The target is a DUF2969 family protein from Enterococcus.

Target sequence: MAKKNKDIQVQIQDAQKQVNGKTIEVIQLVIGKKIIGELIPDGKNFQIFVDGNSLGAAKSLDDGIEAVIRNWNLHD

Starting antibody Fv, numbered sequentially along each chain: VH: QVQLVQSGAEVKKPGASVKVSCKAFGYTFNDHTYHWVRQAPGQGLEWVGWIDPKYNVVRYAQKFQGRVTMTRDTSISTAYMELSRLRSDDTAVYYCARNDGPLLSGWMGYWGQGTMVTVSS VL: DIQMTQSPSSVSASVGDRVTIACQASQSVSNDLNWYQQRPGKAPQLLIYKASTLHSGVPSRFSGSGSGTDFTLTINSLQPEDFATYYCQQTEYYPLTFGGGTKLEIK

This is the structural model for those sequences.
Amino acid sequence: MAKKNKDIQVQIQDAQKQVNGKTIEVIQLVIGKKIIGELIPDGKNFQIFVDGNSLGAAKSLDDGIEAVIRNWNLHD
Amino acid sequence: QVQLVQSGAEVKKPGASVKVSCKAFGYTFNDHTYHWVRQAPGQGLEWVGWIDPKYNVVRYAQKFQGRVTMTRDTSISTAYMELSRLRSDDTAVYYCARNDGPLLSGWMGYWGQGTMVTVSS
Amino acid sequence: DIQMTQSPSSVSASVGDRVTIACQASQSVSNDLNWYQQRPGKAPQLLIYKASTLHSGVPSRFSGSGSGTDFTLTINSLQPEDFATYYCQQTEYYPLTFGGGTKLEIK
């Protein structure tokens, strides 16, 4: 087994999705080309999604980022 | 005392790359996010992006997407910004700034001294 | 992108004067608006964050007000060290954007 990459970088990017004819803003967390999680602004909160599954809401962008990264570490 | 010290001025030709360093003193480097902001001669301020060194998370202004790379070396408390495929309108002073208050607040409370990058043929 | 429009682009004033600098956002940024001072040849310095909160060590003659789209920086009783360029910055939306600056010159 090769040594794990210890300095993996997550990049945040913006995207738009059409849901029932409505354009919504999505914040994507990406490793390389793989989307490892998404955050959807909802008022003052951010709804957290990984692989299409809701992980609940975060009270800030920081908390949402941390939740996605924690989920990725647990399941990778 | 909080201080950010940047690498020295650089002169580059179009098409080259430049890597600017920003070393932190007097506090825990990983507890803060770092912004990069540039200022063309006689012009205003333009945000380039930020890095969170703890999680190695970056966000770039879309204008720079594909040309900018932000990295860090936590062992020497240093953030880096690399800008590639340089052109003359990239000539500017490049600042690093520490994010203060809540993470990702955008409150840039402490700034490096700036690094002049000149791109000329 | 949120456009930040500062007015005036320059202002001449005397020591002791009261000066007001305006900043307008192209859409609401709530109270996520900061002010910076930049002296010639120096890095910017944070003066005010969240529209009206003074950063540590900033003299009380500086004040900020406003919310939504319209903001002001007020300097009461100008001092010689206040002659600089002032920038507003919104932090509500990415990319973070700055105003074009207001140069405050001695009359």

All structures and binding outcomes described here are computed predictions, not measurements.

The first mutant carries heavy-chain p.Tyr55Leu in CDR-H2, where the tyrosine hydrogen bonds to target Glu66 and rests against both Glu66 and Ile69 on a helix. The substitution is predicted to be advantageous, and this mutant becomes the template for further changes. Leucine gives up the hydrogen bond and only grazes target Ile69, so the contacts do not explain the gain.

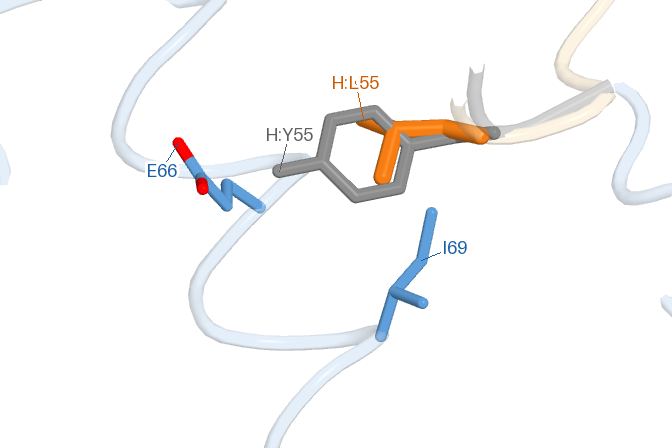
Heavy-chain p.Tyr55Leu, with the old side chain in gray, the new one in orange, and target Glu66 and Ile69 in blue. The close-ups each come from a single predicted structure, whose polar contacts are dashed; the discussion ignores those that don't recur across predictions.

Heavy-chain p.Ser105Thr alters a CDR-H3 serine that has no persistent contact with the target. It is predicted to be tolerated, without benefit, and the template stays. Threonine finds no partner either, so its extra methyl group probably has nothing to contribute.

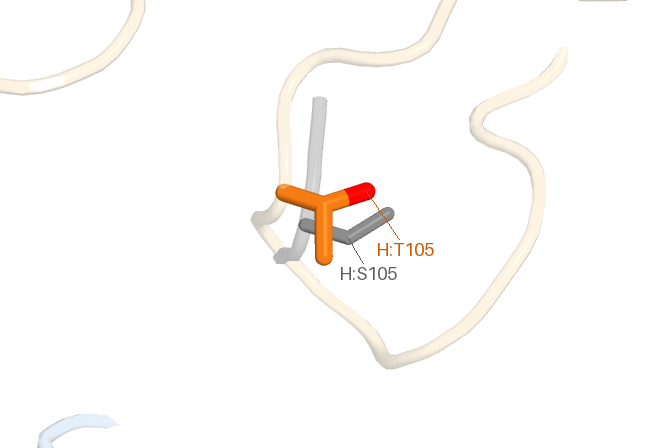
Heavy-chain p.Ser105Thr, with no target residue near enough to show.

Next is heavy-chain p.Asn56Leu in CDR-H2. The asparagine hydrogen bonds to the side chain and backbone of target Asp7 and to Gln9, which it also lies against, while its main chain pairs with that of target Val10. The calculation strongly disfavors the mutant, and it is dropped. No reliable binding pose emerges. Leucine is similar in size but has no polar side-chain atoms, which suggests that the amide's hydrogen bonds help to seat the loop.

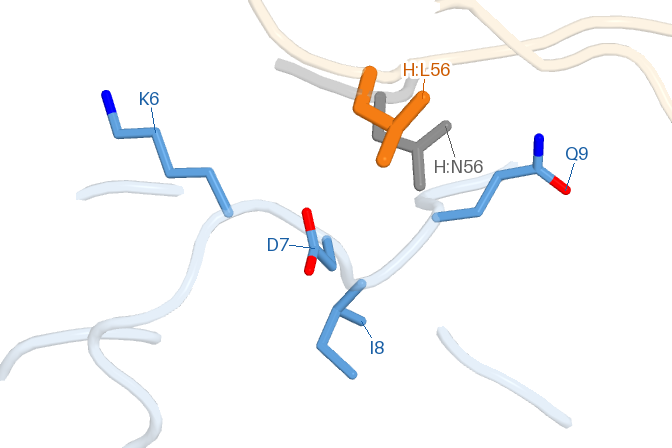
Heavy-chain p.Asn56Leu beside target Lys6, Asp7, Ile8 and Gln9.

In CDR-H3, heavy-chain p.Leu103Ser replaces a leucine that leans on Asp62 of the target helix. This substitution is favored by the calculation and joins Leu55 in the template. Serine keeps the contact with Asp62 and adds a hydrogen bond to it. The likely gain comes from giving the carboxylate a hydroxyl donor in place of a hydrocarbon neighbor.

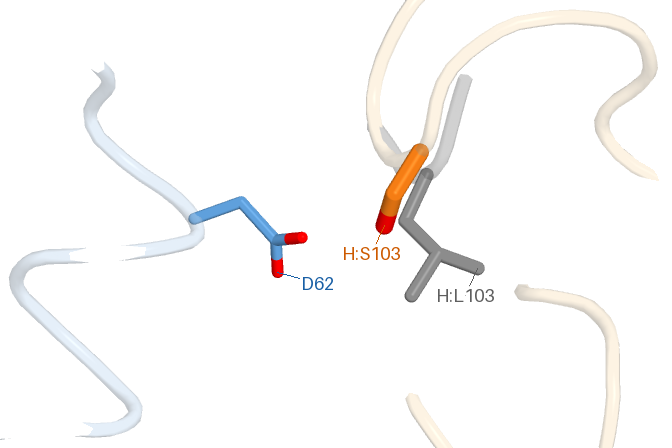
Heavy-chain p.Leu103Ser next to target Asp62.

Heavy-chain p.Asn56Glu returns to the asparagine, which in this template still hydrogen bonds to target Asp7 and Gln9 and pairs with the Val10 backbone. The change is predicted to be severely damaging, so asparagine stays. The complex cannot be modelled with confidence. Glutamate is polar, but it is longer, lacks a side-chain donor and would bring negative charge toward target Asp7. The missing donor, a deficit it shares with leucine, may be the common cause.

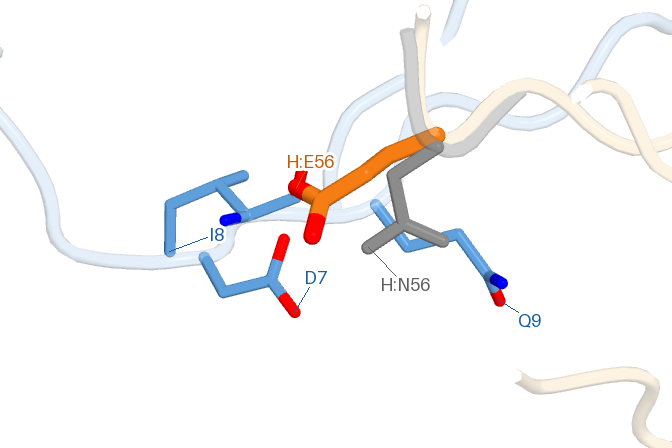
Heavy-chain p.Asn56Glu superimposed on the earlier design's pose, with target Asp7, Ile8 and Gln9.

With heavy-chain p.Leu55Tyr, the original tyrosine replaces a leucine that by now sits against target Glu66 and Ile69. The calculation is indifferent, and the template keeps leucine. Tyrosine touches the same residues, without its earlier hydrogen bond. Leucine's initial advantage therefore seems to depend on the surrounding sequence, and here either side chain can cover this part of the helix.

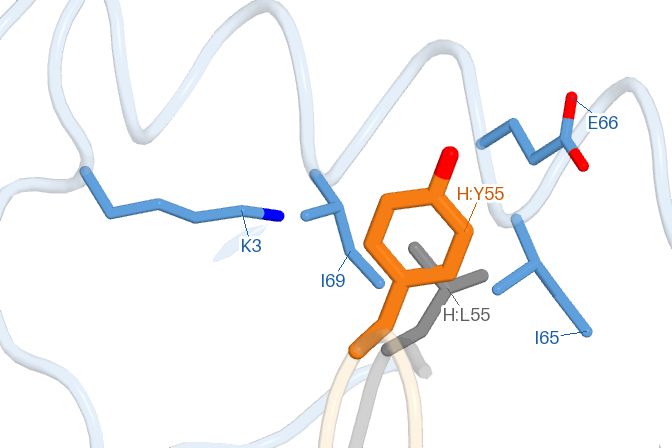
Heavy-chain p.Leu55Tyr among target Lys3, Ile65, Glu66 and Ile69.

Light-chain p.Ala51Thr changes a CDR-L2 alanine that makes no lasting contact with the target. The mutant is predicted to be neutral and is not carried forward. Threonine does not engage the target either, as expected for an interface built from heavy-chain residues.

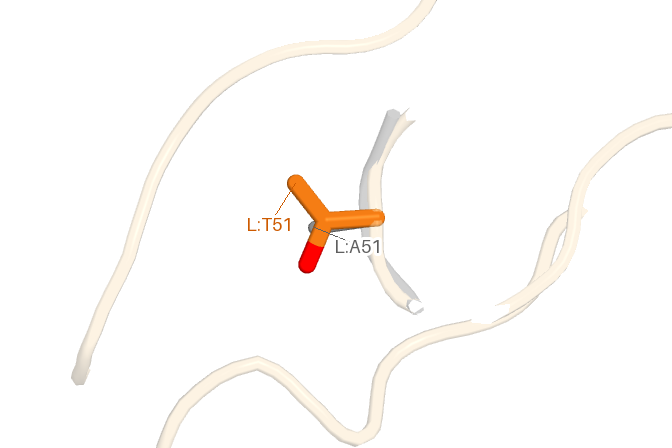
Light-chain p.Ala51Thr, with no target residue close enough to draw.

Heavy-chain p.Trp50Ala removes a CDR-H2 indole ring that lies against Ile12 on the target strand. The substitution is predicted to be tolerated but brings no gain, so tryptophan remains. Alanine makes no stable contact, heavy-chain Val57 loses target Ile65, and heavy-chain Leu104 loses target Leu61 and Asp62. The contacts do not show why these losses carry no clear cost, but they suggest that this packing is not essential.

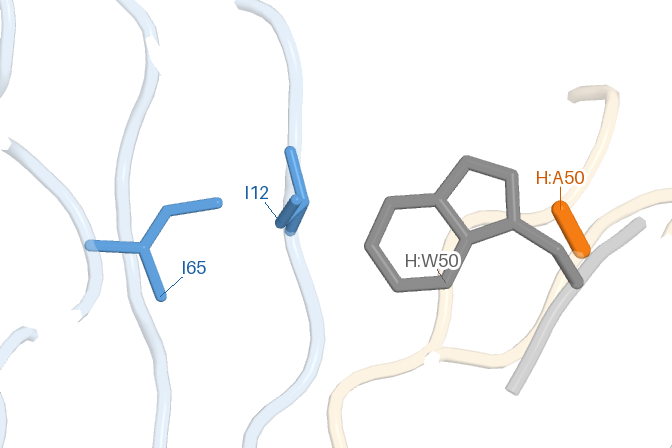
Heavy-chain p.Trp50Ala near target Ile12 and Ile65.

Heavy-chain p.Val57Ile adds a carbon to a CDR-H2 valine that touches both Ile12 on the target strand and Ile65 on the helix. It is disfavored by the calculation, and valine is retained. Isoleucine keeps Ile12 but trades Ile65 for Ile69. Nearby, heavy-chain Leu55 loses target Glu66, and heavy-chain Asp52 is no longer close to target Asp62. The extra bulk probably shifts the loop along the helix, costing more than the separation of those like charges returns.

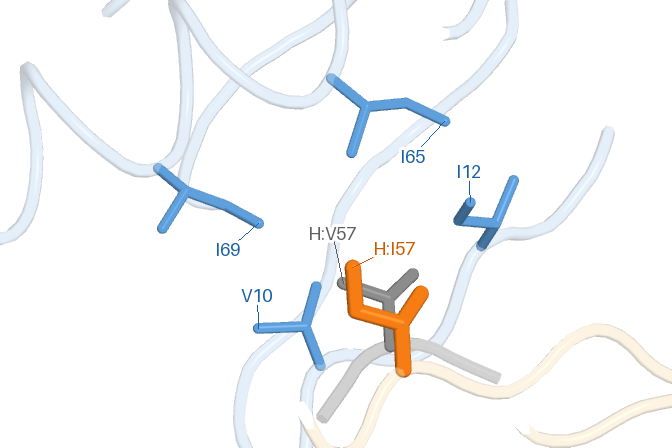
Heavy-chain p.Val57Ile with target Val10, Ile12, Ile65 and Ile69.

One residue along, heavy-chain p.Val58Thr alters a valine whose main chain hydrogen bonds to those of target Val10 and Ile12, as neighboring strands do in a β-sheet. Its side chain lies across target Gln9 and Gln11. The mutant is predicted to be damaging and is set aside. Threonine preserves the backbone pairing and the Gln9 contact but loses Gln11. Since the shapes are so alike, the methyl group exchanged for a hydroxyl probably provides useful packing.

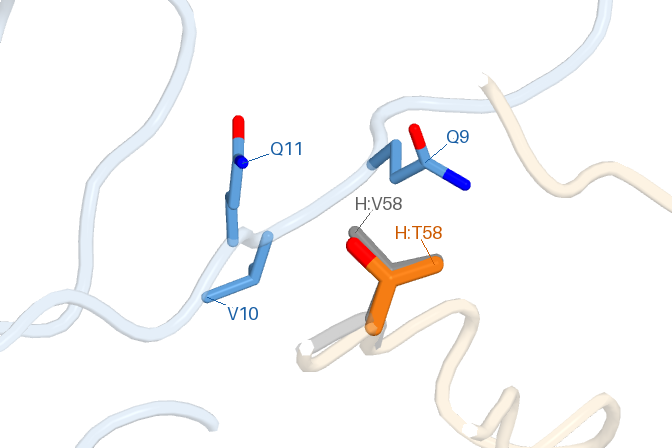
Heavy-chain p.Val58Thr alongside target Gln9, Val10 and Gln11.

Heavy-chain p.Val58Tyr puts an aromatic ring in place of that same valine over target Gln9 and Gln11. The calculation disfavors it heavily, leaving the template unchanged. Tyrosine nevertheless keeps the backbone pairing, touches target Gln9, Val10 and Gln11, and hydrogen bonds to Gln11. Heavy-chain Val57 gains target Val10, while heavy-chain Tyr60 loses Gln11. The ring may crowd its neighbors, although the contacts alone do not account for so large a penalty.

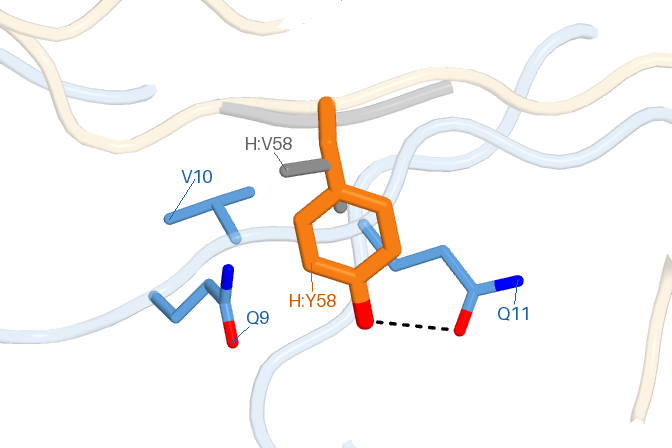
Heavy-chain p.Val58Tyr alongside target Gln9, Val10 and Gln11.

Heavy-chain p.Val58Phe again replaces the valine lying on target Gln9 and Gln11, now with a ring that has no hydroxyl. This is predicted to be highly damaging and is not kept. The mutant has no convincing docked arrangement. Taken with threonine and tyrosine, it suggests that the position needs a side chain that is both compact and nonpolar.

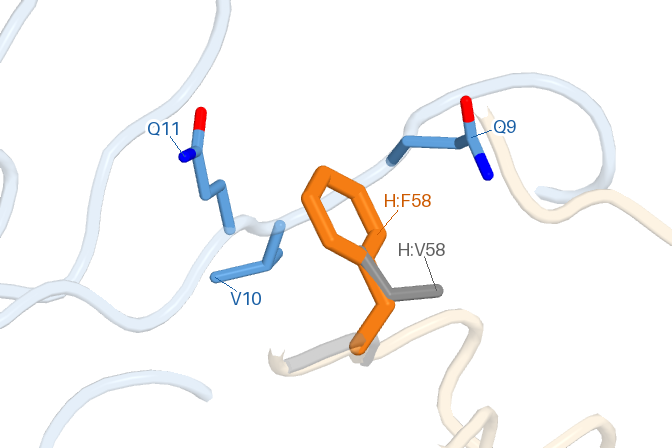
Heavy-chain p.Val58Phe alongside target Gln9, Val10 and Gln11.

In heavy-chain p.Val57Phe, the ring goes instead where valine bridges target Ile12 and Ile65. The mutant is strongly disfavored by the calculation, and valine stays. Its placement on the target is uncertain, so there are no contacts to interpret. The penalty grows from isoleucine to phenylalanine, which points to limited room between the target's strand and helix.

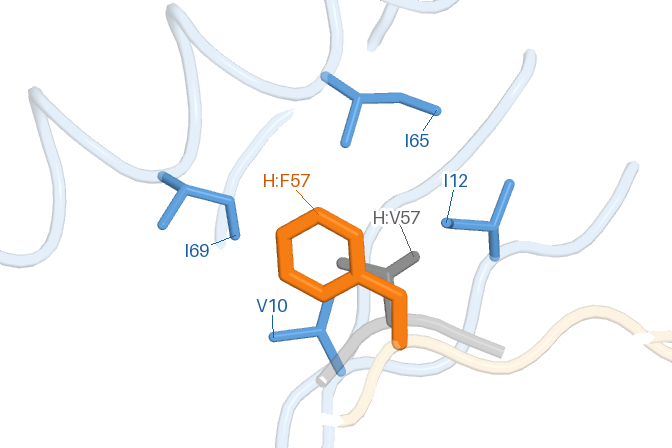
Heavy-chain p.Val57Phe with target Val10, Ile12, Ile65 and Ile69.

Heavy-chain p.Arg59Gln replaces a CDR-H2 arginine that rests on target Ile12 and forms a salt bridge with Asp14. The substitution is predicted to be damaging, so the template keeps arginine. Glutamine still reaches Ile12, but a neutral amide cannot form the ion pair, and that loss is the likely cause.

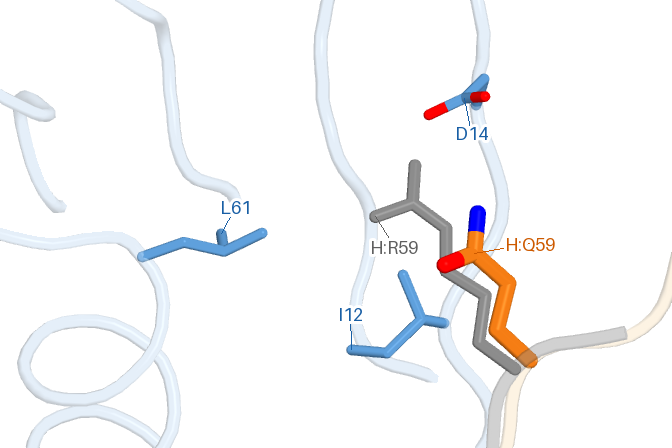
Heavy-chain p.Arg59Gln near target Ile12, Asp14 and Leu61.

Heavy-chain p.Asp52Glu lengthens a CDR-H2 side chain whose negative charge sits close to that of target Asp62. The calculation favors this mutant, which becomes the template. Glutamate has no persistent target contact, and heavy-chain Val57 now also touches target Val10. The charge is unchanged, so the extra methylene probably lets the carboxylate turn away from Asp62, easing repulsion and allowing the loop to settle.

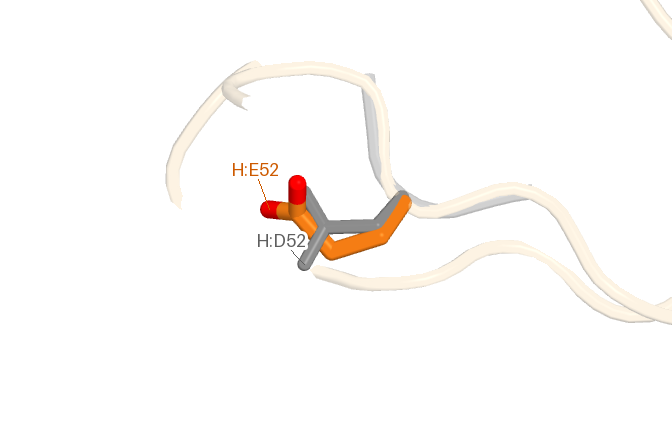
Heavy-chain p.Asp52Glu, with no target residue within drawing range.

Heavy-chain p.Met108Ile changes a CDR-H3 methionine that does not consistently touch the target. It is predicted to be tolerated, with no real change, and is not adopted. Isoleucine also stays out of contact, which probably explains the lack of effect.

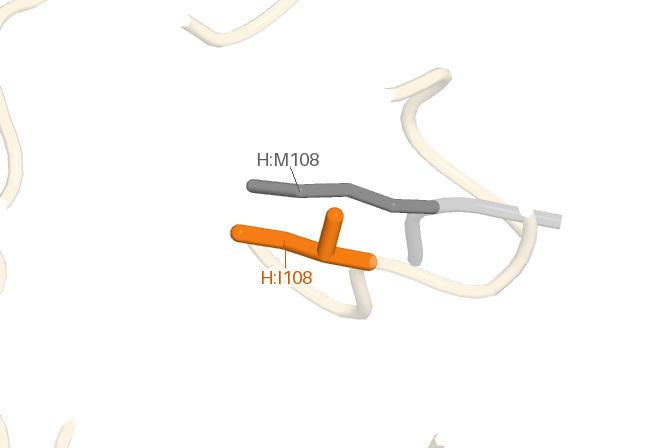
Heavy-chain p.Met108Ile, with no target residue near enough to show.

The best design overall is heavy-chain p.Asp52Glu/p.Tyr55Leu/p.Leu103Ser, with the light chain unchanged. The calculation favors it over the starting antibody by a wide margin, and its interface is predicted with confidence.

Final sequence: VH: QVQLVQSGAEVKKPGASVKVSCKAFGYTFNDHTYHWVRQAPGQGLEWVGWIEPKLNVVRYAQKFQGRVTMTRDTSISTAYMELSRLRSDDTAVYYCARNDGPSLSGWMGYWGQGTMVTVSS VL: DIQMTQSPSSVSASVGDRVTIACQASQSVSNDLNWYQQRPGKAPQLLIYKASTLHSGVPSRFSGSGSGTDFTLTINSLQPEDFATYYCQQTEYYPLTFGGGTKLEIK

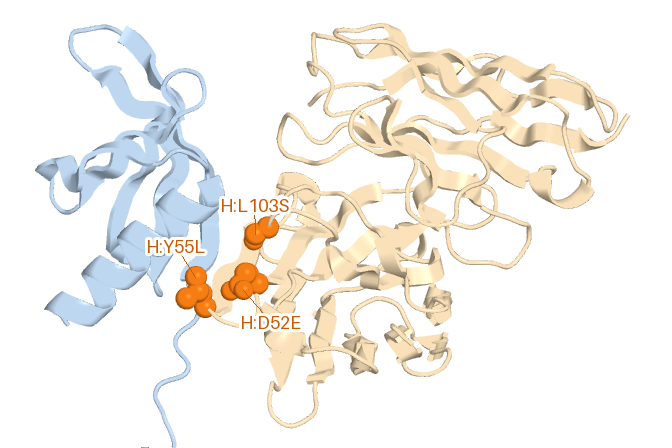
The final complex, with the target in pale blue, the antibody in pale orange and the side chains changed from the start as orange spheres.

Against this target, the predictions favor a binder that pairs its CDR-H2 backbone with target Val10 and Ile12 and carries closely fitting side chains along that stretch. On the heavy chain, this means asparagine at 56 to hydrogen bond with target Asp7 and Gln9, a compact valine at 57 among target Val10, Ile12 and Ile65, another valine at 58 across target Gln9 and Gln11, and a positive arginine at 59 for target Asp14. Heavy-chain framework residues Tyr60, Gln65, Met70 and Arg72 extend the modelled interface over target Asp7, Gln9 and Gln11, though no mutant tests them.

On the helix, the predictions favor accommodating target Asp62, with a small hydrogen-bond donor at heavy-chain 103 and the carboxylate at heavy-chain 52 held clear. Leucine at heavy-chain 55 covers target Glu66 and Ile69, although tyrosine does about as well once heavy-chain Ser103 is present. The changes tried at heavy-chain 50, 105 and 108 and light-chain 51 make little difference. What the predictions disfavor on the heavy chain is losing the amide at 56, adding bulk at 57, placing a polar or aromatic side chain at 58, and removing the positive charge at 59.